# Swap by swap: an antibody Fv against an ACT domain-containing protein

The target is an ACT domain-containing protein from Steroidobacteraceae; the sequence shown may be one domain of it.

Target sequence: MQVGNAAALRLKAVVEADPGALVRVLQFFQARNLIPRSVASERLGDEYLQIQIELDPTELADDGFRIVVSKINELPIVLAAVACD

Starting design, VH and VL: VH: EVQLQESGPSLVKPSQTLSLTCSVTGDSVKKNVWSWIRKFPGNKLEYMGYIGSEIFQKYHPSLKSRISITRDTSKNQYYLQLNSVTTEDTATYYCARPGLSYWGQGTSVTVSS VL: DIVLTQSPATLSVTPGDSVSLSCRASQSVRNYLHWYQQKSHESPRLLIKYASTLHSGIPSRFSGSGSGTDFTLSINSVETEDFGMYFCQQHYDKVVTFGGGTKLEIK

Predicted structure:
Amino acid sequence: MQVGNAAALRLKAVVEADPGALVRVLQFFQARNLIPRSVASERLGDEYLQIQIELDPTELADDGFRIVVSKINELPIVLAAVACD
Amino acid sequence: EVQLQESGPSLVKPSQTLSLTCSVTGDSVKKNVWSWIRKFPGNKLEYMGYIGSEIFQKYHPSLKSRISITRDTSKNQYYLQLNSVTTEDTATYYCARPGLSYWGQGTSVTVSS
Amino acid sequence: DIVLTQSPATLSVTPGDSVSLSCRASQSVRNYLHWYQQKSHESPRLLIKYASTLHSGIPSRFSGSGSGTDFTLSINSVETEDFGMYFCQQHYDKVVTFGGGTKLEIK
């Protein structure tokens, strides 16, 4: 049971700055009928895009979230993706 | 402008640990992804791994058991440790920034008795 | 690992010649292929990114083409400072790999 201390599910990723990169990452949430609590992206130089995504912890079990992070991390355009506190 | 400079020993004995430092100026080690690459005799390049933060680290599978890449953001440096070296680790070692658009000058390391 | 095979291993030319260097991948890397130059006693220098995009500050006599598995670096009218090693590099499958290199040398 989740109680009031904002234990949000957080994903942080660094991906190549490709026009479709953000969409490709977001498609994992679309496929699961999830609406992220927040999505932030920021250019990192000319080469990379830094992405942060927060979800409500009630929308996806912890092991399901880790599976999504793992699948995102396997995309060719993704340098790194990790679950964060 | 971004500059990277490798430093460390040029000669290491087999079974010892190779330790190298990359000093970065013109950019923040905290805010980027940083790599180590080596070039063997015969011009073969090998990507060794990277660090982006304490939670963003990845190593070449063949080195995974022996390699550690760390950083010290207060000194704006990052480091390579390669344990249990053999003569096959003789190479020129480079540090590089993401996208491999900036490379250090390289430091030659010989592993020999 | 994705293997990148560069050919020829050595290419001997006279300044002013135009040349093409090949890089072939063992499986598709789409356009996630990059070209580097390394002159004697220097660090590698990025020339071309994403198969065909000229990196800032690189002379326009360099160009890149290809996608998938077959890639070409072209140099129109080779200059004396162009001699050295040329490497391709891919990062499509997370295990970054380099080609074996092509040495461009004066005939």

All structures and outcomes here are computed rather than measured, so real binding may differ from what the models predict. Residues are numbered sequentially along each chain.

## VH Tyr50→Phe with VL Arg30→Ser

The starting design serves as the first working design. VH Tyr50 sits in CDR-H2 and VL Arg30 in CDR-L1. The model cannot place this antibody on the target with confidence, so neither residue has contacts worth reading. The two swaps remove a hydroxyl from VH and a positive charge from VL.

Variant VH Tyr50→Phe with VL Arg30→Ser: predicted target affinity versus the working design is higher. Both swaps are carried forward.

A confident placement now appears. VH Phe50 packs against the target's Leu79 and Ala80, while VL Ser30 makes no lasting contact. An aromatic ring plausibly suits that nonpolar patch, but with no earlier contacts to compare, the gain cannot be assigned to either swap.

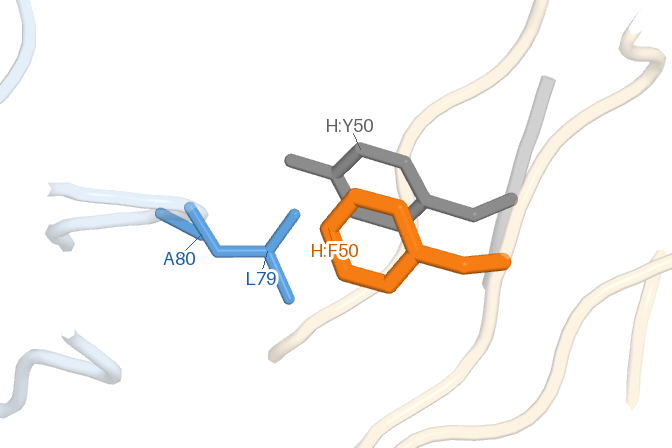
Close-up of VH Tyr50→Phe, with the old side chain in gray, the new one in orange, and the target's Leu79 and Ala80 in blue. Each close-up shows one of several predicted models, with close polar atoms joined by dashes; only those that persist from model to model count as bonds in the text.

## VL Lys94→Asn

VL Lys94 lies in CDR-L3. Its side chain hydrogen-bonds to the backbone of three target residues, Asn73, Leu75 and Val78, and also packs against Glu74. Asn is still polar, but it is shorter and carries no charge.

Introduced into the working design, VL Lys94→Asn produces a predicted loss in binding to the target. Lys94 stays.

The model no longer finds a placement it trusts, so the new contacts of Asn94 can't be described. The likely reason is reach: a shorter side chain would struggle to replace all of the lysine's hydrogen bonds. This is a single swap, so the predicted loss belongs to position 94 alone.

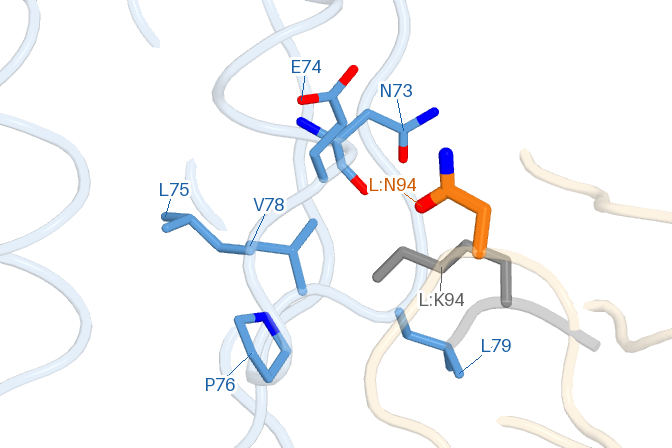
Close-up of VL Lys94→Asn, with the target's Asn73, Glu74, Leu75, Pro76, Val78 and Leu79.

## VL Tyr32→Asn

VL Tyr32, in CDR-L1, packs its ring against the target's Pro76 and Ile77. The swap puts a small polar side chain in place of a large aromatic one.

VL Tyr32→Asn, when placed in the working design, is predicted to shift binding to the target strongly and unfavorably. Tyr32 stays.

Once more the modelled placement becomes unreliable, and Asn32 has no contacts to report. Asn has no ring to cover a proline and an isoleucine, which probably explains much of the damage. This too is a lone swap, so the large predicted loss can be tied to this position.

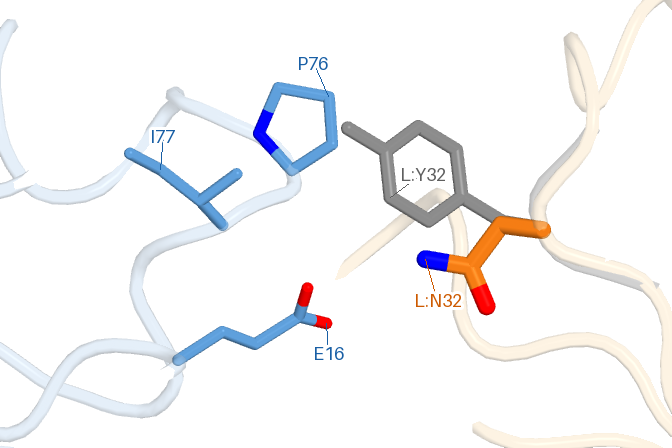
Close-up of VL Tyr32→Asn, the variant laid onto the earlier design's pose, with the target's Glu16, Pro76 and Ile77.

## VH Phe50→Tyr with VH Pro98→Gly and VH Gly99→Gln

One swap returns VH position 50 to its original Tyr; Phe50 has been packing on the target's Leu79 and Ala80. The other two fall in CDR-H3, where Pro98 packs against the target's Tyr48 and Gly99 only grazes it.

Scoring the three together suggests far better binding to the target. All three are carried forward.

VH Tyr50 still packs on Leu79, though no longer on Ala80, and VH Gly98 makes only slight contact with Glu47 and Tyr48. The big change is VH Gln99. It packs on the target's Glu16, Glu47 and Tyr48, its backbone hydrogen-bonds to Glu47, and its side chain hydrogen-bonds to the backbone of Glu47. Meanwhile, a salt bridge between VH Arg97 and Glu47 disappears. Gln brings a polar side chain where Gly had none, which may more than repay that loss, but the three swaps were never separated.

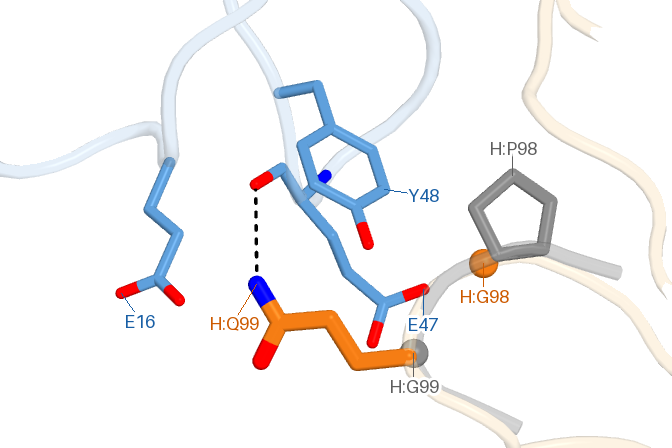
Close-up of VH Gly99→Gln and VH Pro98→Gly, with the target's Glu16, Glu47 and Tyr48.

## VH Phe56→Val with VL Tyr92→Leu

VH Phe56, in CDR-H2, has the broadest packing of any residue met so far: it covers the target's Lys12, Ala13, Val14, Ala80 and Val82. VL Tyr92, in CDR-L3, packs on Pro76.

Evaluated together, these swaps give a binder predicted to bind more weakly than the working design. Neither is kept.

VH Val56 packs only on Val14 and Leu79, while VL Leu92 still packs on Pro76. Nearby, VH Ser53 gains a hydrogen bond to the target's Gln50, VH Glu54 gains a salt bridge with Lys12, and VH Ile55 now packs on Val82; VL Tyr50 stops packing on Glu16. Those gains do not rescue the design. Val is much smaller than Phe and probably covers too little of the surface, although the VL swap may contribute.

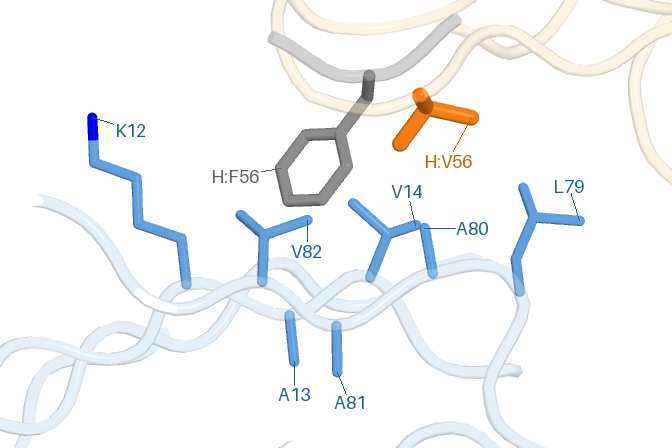
Close-up of VH Phe56→Val, with the target's Lys12, Ala13, Val14, Leu79, Ala80, Ala81 and Val82.

## VL Tyr32→Trp with VL Tyr50→Phe

Position 32 returns, this time with an aromatic replacement. VL Tyr32 still packs on the target's Pro76 and Ile77. VL Tyr50, in CDR-L2, packs on Glu16 and hydrogen-bonds to it.

Variant VL Tyr32→Trp with VL Tyr50→Phe: predicted target affinity versus the working design is far lower. Both tyrosines stay.

The model loses its confident placement, so no new contacts can be read. Phe lacks the hydroxyl that Tyr would use to hydrogen-bond with Glu16, and Trp is bulkier than Tyr; either change could hurt, and the pair does not show which matters more.

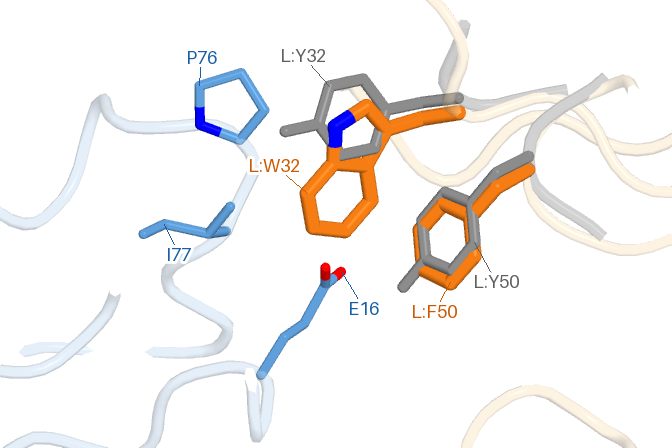
Close-up of VL Tyr32→Trp and VL Tyr50→Phe, the variant laid onto the earlier design's pose, with the target's Glu16, Pro76 and Ile77.

## VL Val96→Ile

VL Val96 is in CDR-L3 but has no lasting contact with the target. Ile is a slightly larger side chain of the same nonpolar kind.

Introduced into the working design, VL Val96→Ile produces no net change in predicted binding to the target. The working design keeps Val96.

Ile96 does not reach the target either. A conservative change at a position without contacts would be expected to matter little, and that is what the prediction shows.

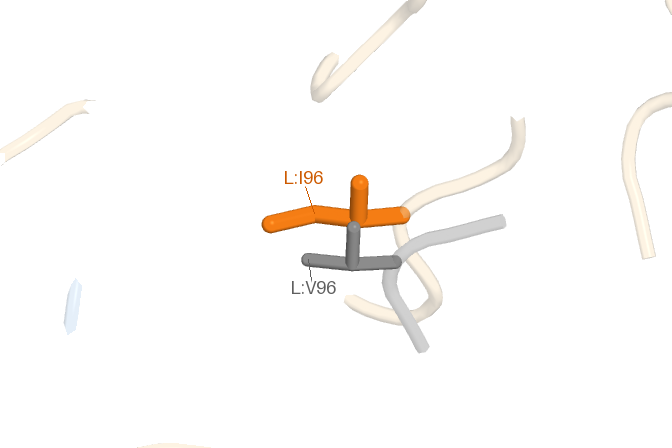
Close-up of VL Val96→Ile, with no target residue close enough to be drawn.

## VH Phe56→Leu with VH Ser101→Arg

VH Phe56 holds the same five target residues as before. VH Ser101, in CDR-H3, hydrogen-bonds to the target's Glu47. Here Phe gives way to a smaller, nonaromatic side chain, and Ser to a long, positively charged one.

When placed in the working design, this pair is predicted to shift binding to the target unfavorably. Phe56 and Ser101 remain.

VH Leu56 packs on Val14 and Ala80 only. VH Arg101 packs on Glu47 and forms a salt bridge with it, as opposite charges would suggest. A new salt bridge is therefore no guarantee of a better design. The reduced packing at position 56 is a plausible cause, but the swaps were made together.

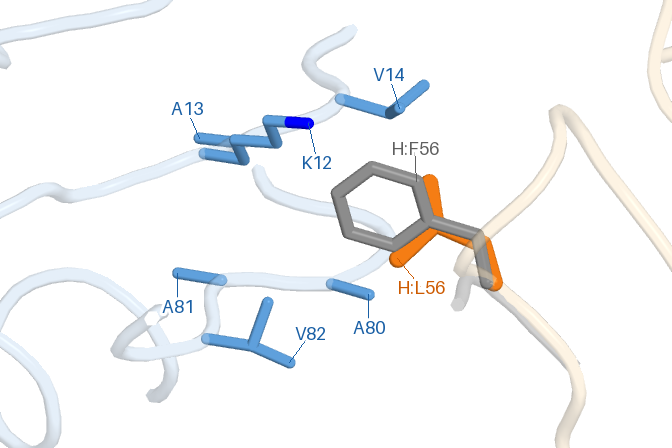
Close-up of VH Phe56→Leu, with the target's Lys12, Ala13, Val14, Ala80, Ala81 and Val82.

## VH Lys31→Asp with VH Lys58→Gly

VH Lys31, in CDR-H1, meets the target through its backbone, which hydrogen-bonds to the backbone of Gly45. VH Lys58, in CDR-H2, has no lasting contact. The pair removes two positive charges and adds a negative one.

Scoring the pair suggests better binding to the target. Both swaps are carried forward.

VH Asp31 keeps the backbone hydrogen bond to Gly45, and VH Gly58 still touches nothing steadily. On the other chain, VL Lys94 now packs on the target's Asn73, and its side chain trades a hydrogen bond to the backbone of Leu75 for one to the backbone of Leu79. The contacts at the swapped positions do not explain the predicted gain, nor do they show which swap matters.

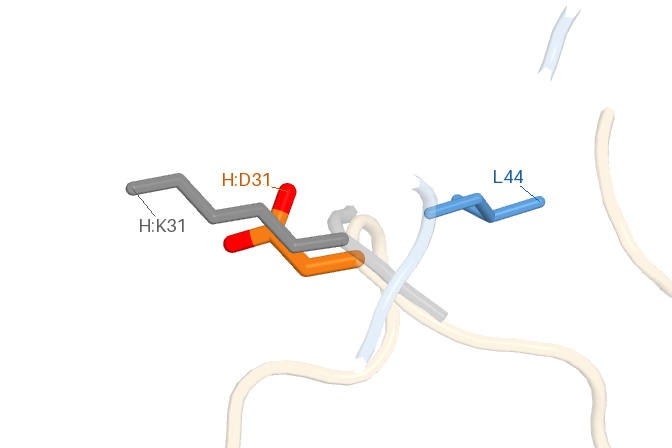
Close-up of VH Lys31→Asp, with the target's Leu44.

## VH Asn32→His with VH Ile55→Leu and VH Phe56→Ile

VH Asn32, in CDR-H1, lightly touches the target's Leu44, Gly45 and Tyr48. In CDR-H2, VH Ile55 packs on Lys12, beside the broad footprint of Phe56.

Evaluated together, the three swaps give a binder predicted to bind more weakly than the working design. None is kept.

VH His32 packs on Gly45, VH Leu55 moves to Cys84, and VH Ile56 keeps Lys12, Val14, Ala80 and Val82 but drops Ala13. VH Tyr50 gains a side-chain hydrogen bond to the backbone of Leu79. VH Gln99, however, loses its packing on Glu16 and its side-chain hydrogen bond to the backbone of Glu47. Those losses may outweigh the gains, but no single swap can be blamed.

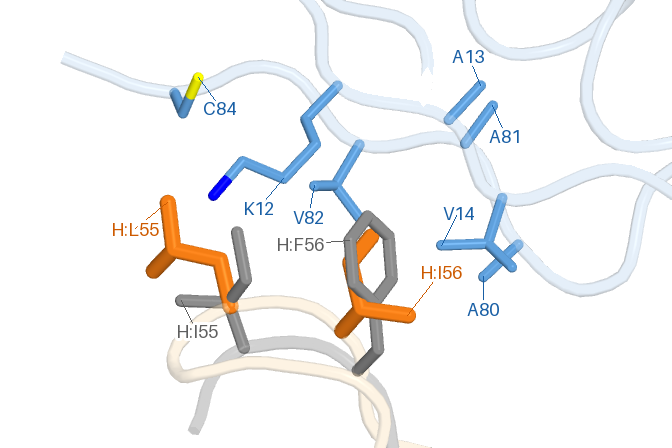
Close-up of VH Phe56→Ile and VH Ile55→Leu, with the target's Lys12, Ala13, Val14, Ala80, Ala81, Val82 and Cys84.

## VH Gly52→Val

VH Gly52 sits in CDR-H2 and has no lasting contact with the target. The swap gives this bare position a compact nonpolar side chain.

Variant VH Gly52→Val: predicted target affinity versus the working design is higher. Val52 is carried forward.

VH Val52 packs on the target's Leu44. One nonpolar side chain covering another is a reasonable explanation, and because this swap was made alone, the predicted gain is its own.

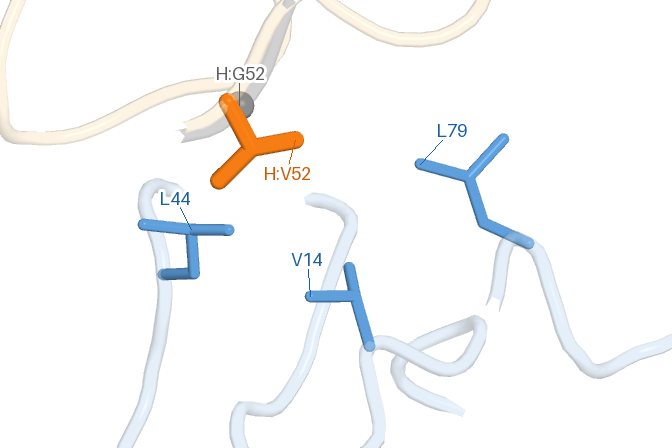
Close-up of VH Gly52→Val, with the target's Val14, Leu44 and Leu79.

## VH Lys30→Ser with VH Phe56→Ile

VH Lys30, in CDR-H1, only brushes the target's Leu44. VH Phe56 again packs on Lys12, Ala13, Val14, Ala80 and Val82, and again faces replacement by Ile.

Introduced into the working design, the pair produces no net change in predicted binding to the target. The working design stands.

VH Ser30 brushes Leu44 just as Lys30 did. VH Ile56 retains only Lys12 and Val82. The shorter contact list carries no visible predicted cost here, so Ile seems tolerable at position 56 in this setting, unless the swap at position 30 hides a small loss.

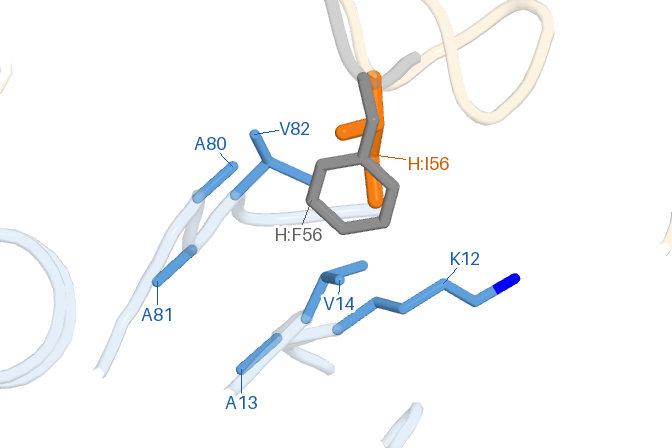
Close-up of VH Phe56→Ile, with the target's Lys12, Ala13, Val14, Ala80, Ala81 and Val82.

## VH Ser101→Thr

VH Ser101 still hydrogen-bonds to the target's Glu47. Thr keeps the hydroxyl and adds a methyl group.

VH Ser101→Thr, when placed in the working design, is predicted to leave binding to the target where it was. Ser101 stays.

VH Thr101 keeps the hydrogen bond and also packs on Glu47, while VH Ile55 loses its packing on Lys12. Keeping the hydroxyl probably accounts for the easy exchange.

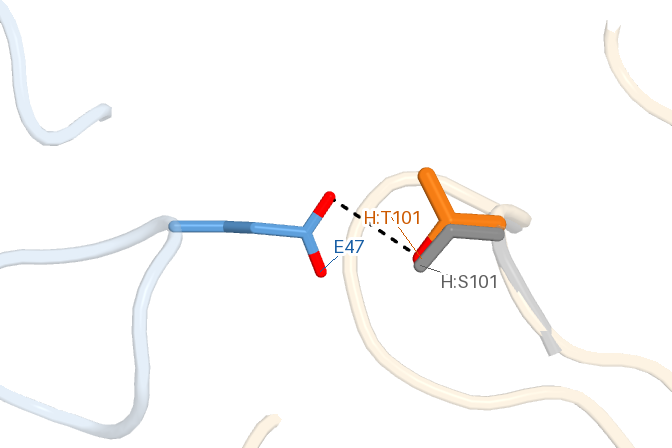
Close-up of VH Ser101→Thr, with the target's Glu47.

## VH Ile55→Glu with VH Ser101→Thr and VL His91→Ser

VH Ile55 packs on the target's Lys12, and VH Ser101 hydrogen-bonds to Glu47. VL His91, in CDR-L3, packs on Glu16 and hydrogen-bonds to it.

Scoring the three together suggests unchanged binding to the target. None is carried forward.

VH Glu55 makes no steady contact, despite its charge being opposite to that of Lys12. VH Thr101 keeps the hydrogen bond to Glu47, and VL Ser91 has only faint contact with Glu16 and Pro76. VH Phe56 drops Ala13. VL Lys94 gains packing on Glu74, and its side chain trades a hydrogen bond to the backbone of Leu79 for one to the backbone of Leu75. Either the lost contacts count for little or other changes offset them; the contacts cannot say which.

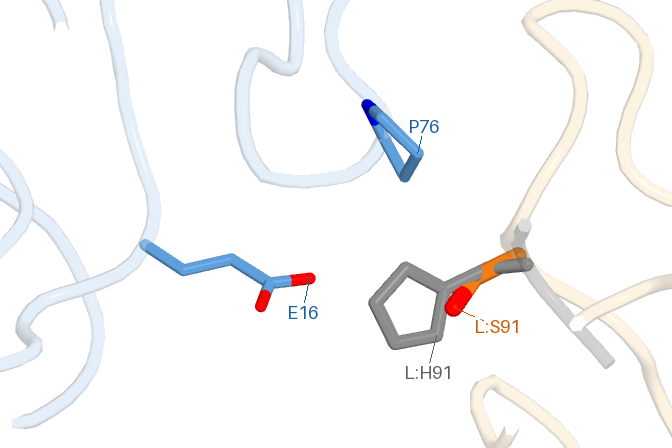
Close-up of VL His91→Ser, with the target's Glu16 and Pro76.

## VH Asn32→Phe with VH Tyr50→Val and VH Phe56→Ile

VH Asn32 grazes the target's Leu44 and Gly45, VH Tyr50 packs on Leu79, and VH Phe56 covers its usual five residues. The swaps add one aromatic ring in CDR-H1 and remove two from CDR-H2.

Evaluated together, they give a binder predicted to bind far more weakly than the working design. None is kept.

VH Phe32 packs on Gly45, VH Val50 stays on Leu79, and VH Ile56 holds Lys12, Val14 and Val82. VH Val33 moves from Leu79 to Leu44, VH Gln99 gains a hydrogen bond to Glu16, VH Ile55 lets go of Lys12, and VL Tyr32 shifts from Pro76 to Glu16. Losing two CDR-H2 rings at once may be the main harm, though the swap at position 32 cannot be cleared.

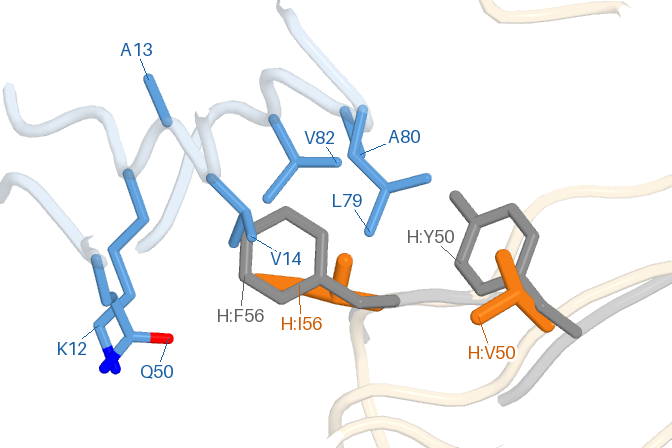
Close-up of VH Phe56→Ile and VH Tyr50→Val, with the target's Lys12, Ala13, Val14, Gln50, Leu79, Ala80 and Val82.

## The best design

The best design is the one that took in VH Gly52→Val. It differs from the start by VH Lys31→Asp, Gly52→Val, Lys58→Gly, Pro98→Gly and Gly99→Gln, and by VL Arg30→Ser; VH position 50 is back to Tyr. It is predicted to bind far better than the starting design, and its modelled interface is confident.

Best design, VH and VL: VH: EVQLQESGPSLVKPSQTLSLTCSVTGDSVKDNVWSWIRKFPGNKLEYMGYIVSEIFQGYHPSLKSRISITRDTSKNQYYLQLNSVTTEDTATYYCARGQLSYWGQGTSVTVSS VL: DIVLTQSPATLSVTPGDSVSLSCRASQSVSNYLHWYQQKSHESPRLLIKYASTLHSGIPSRFSGSGSGTDFTLSINSVETEDFGMYFCQQHYDKVVTFGGGTKLEIK

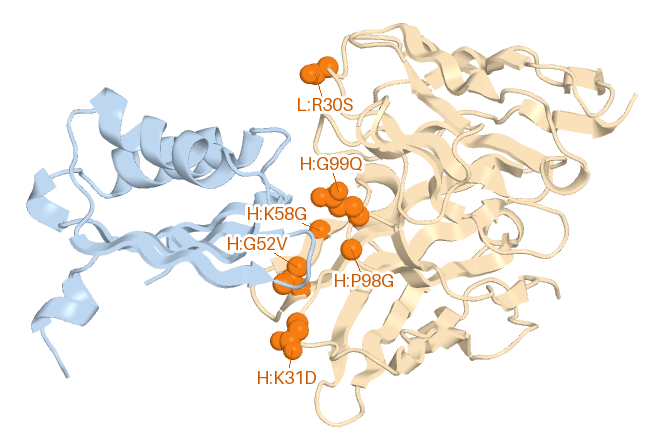
The whole complex, with the target in pale blue, the binder in pale orange, and the side chains that differ from the start as orange spheres.

## What this target wants from a binder

On the light chain, the predictions favor Tyr at position 32, packing on the target's Pro76 and Ile77. Asn alone is predicted to be far worse, and Trp fails alongside a second swap. They also favor Lys at 94, whose side chain reaches the backbone around Asn73 to Leu79; Asn is predicted to be worse. Tyr50 is best kept for its contact with Glu16, though its replacement was never tested alone.

On the heavy chain, the target's nonpolar surface around Val14, Leu79, Ala80 and Val82 favors large nonpolar or aromatic side chains from CDR-H2. Phe56 is the safest choice: Val and Leu appear only in weaker designs, while Ile gives mixed results that depend on its companions. Tyr50 belongs to the best design, but Phe also served there earlier. Val52, facing Leu44, has the clearest support of any gain, since it was tested alone.

Near Glu47, the predictions favor Gln99 in CDR-H3, with the caveat that it arrived with two other swaps. A small hydroxyl side chain suits position 101, where Ser and Thr are predicted to be equivalent; Arg forms a salt bridge there, yet comes in a weaker design.

The predictions advise against trimming the light chain's key contacts, stripping several CDR-H2 rings at once, or trusting a new charge pair by itself. The gain from Asp31 and Gly58 is worth keeping, but its cause remains open.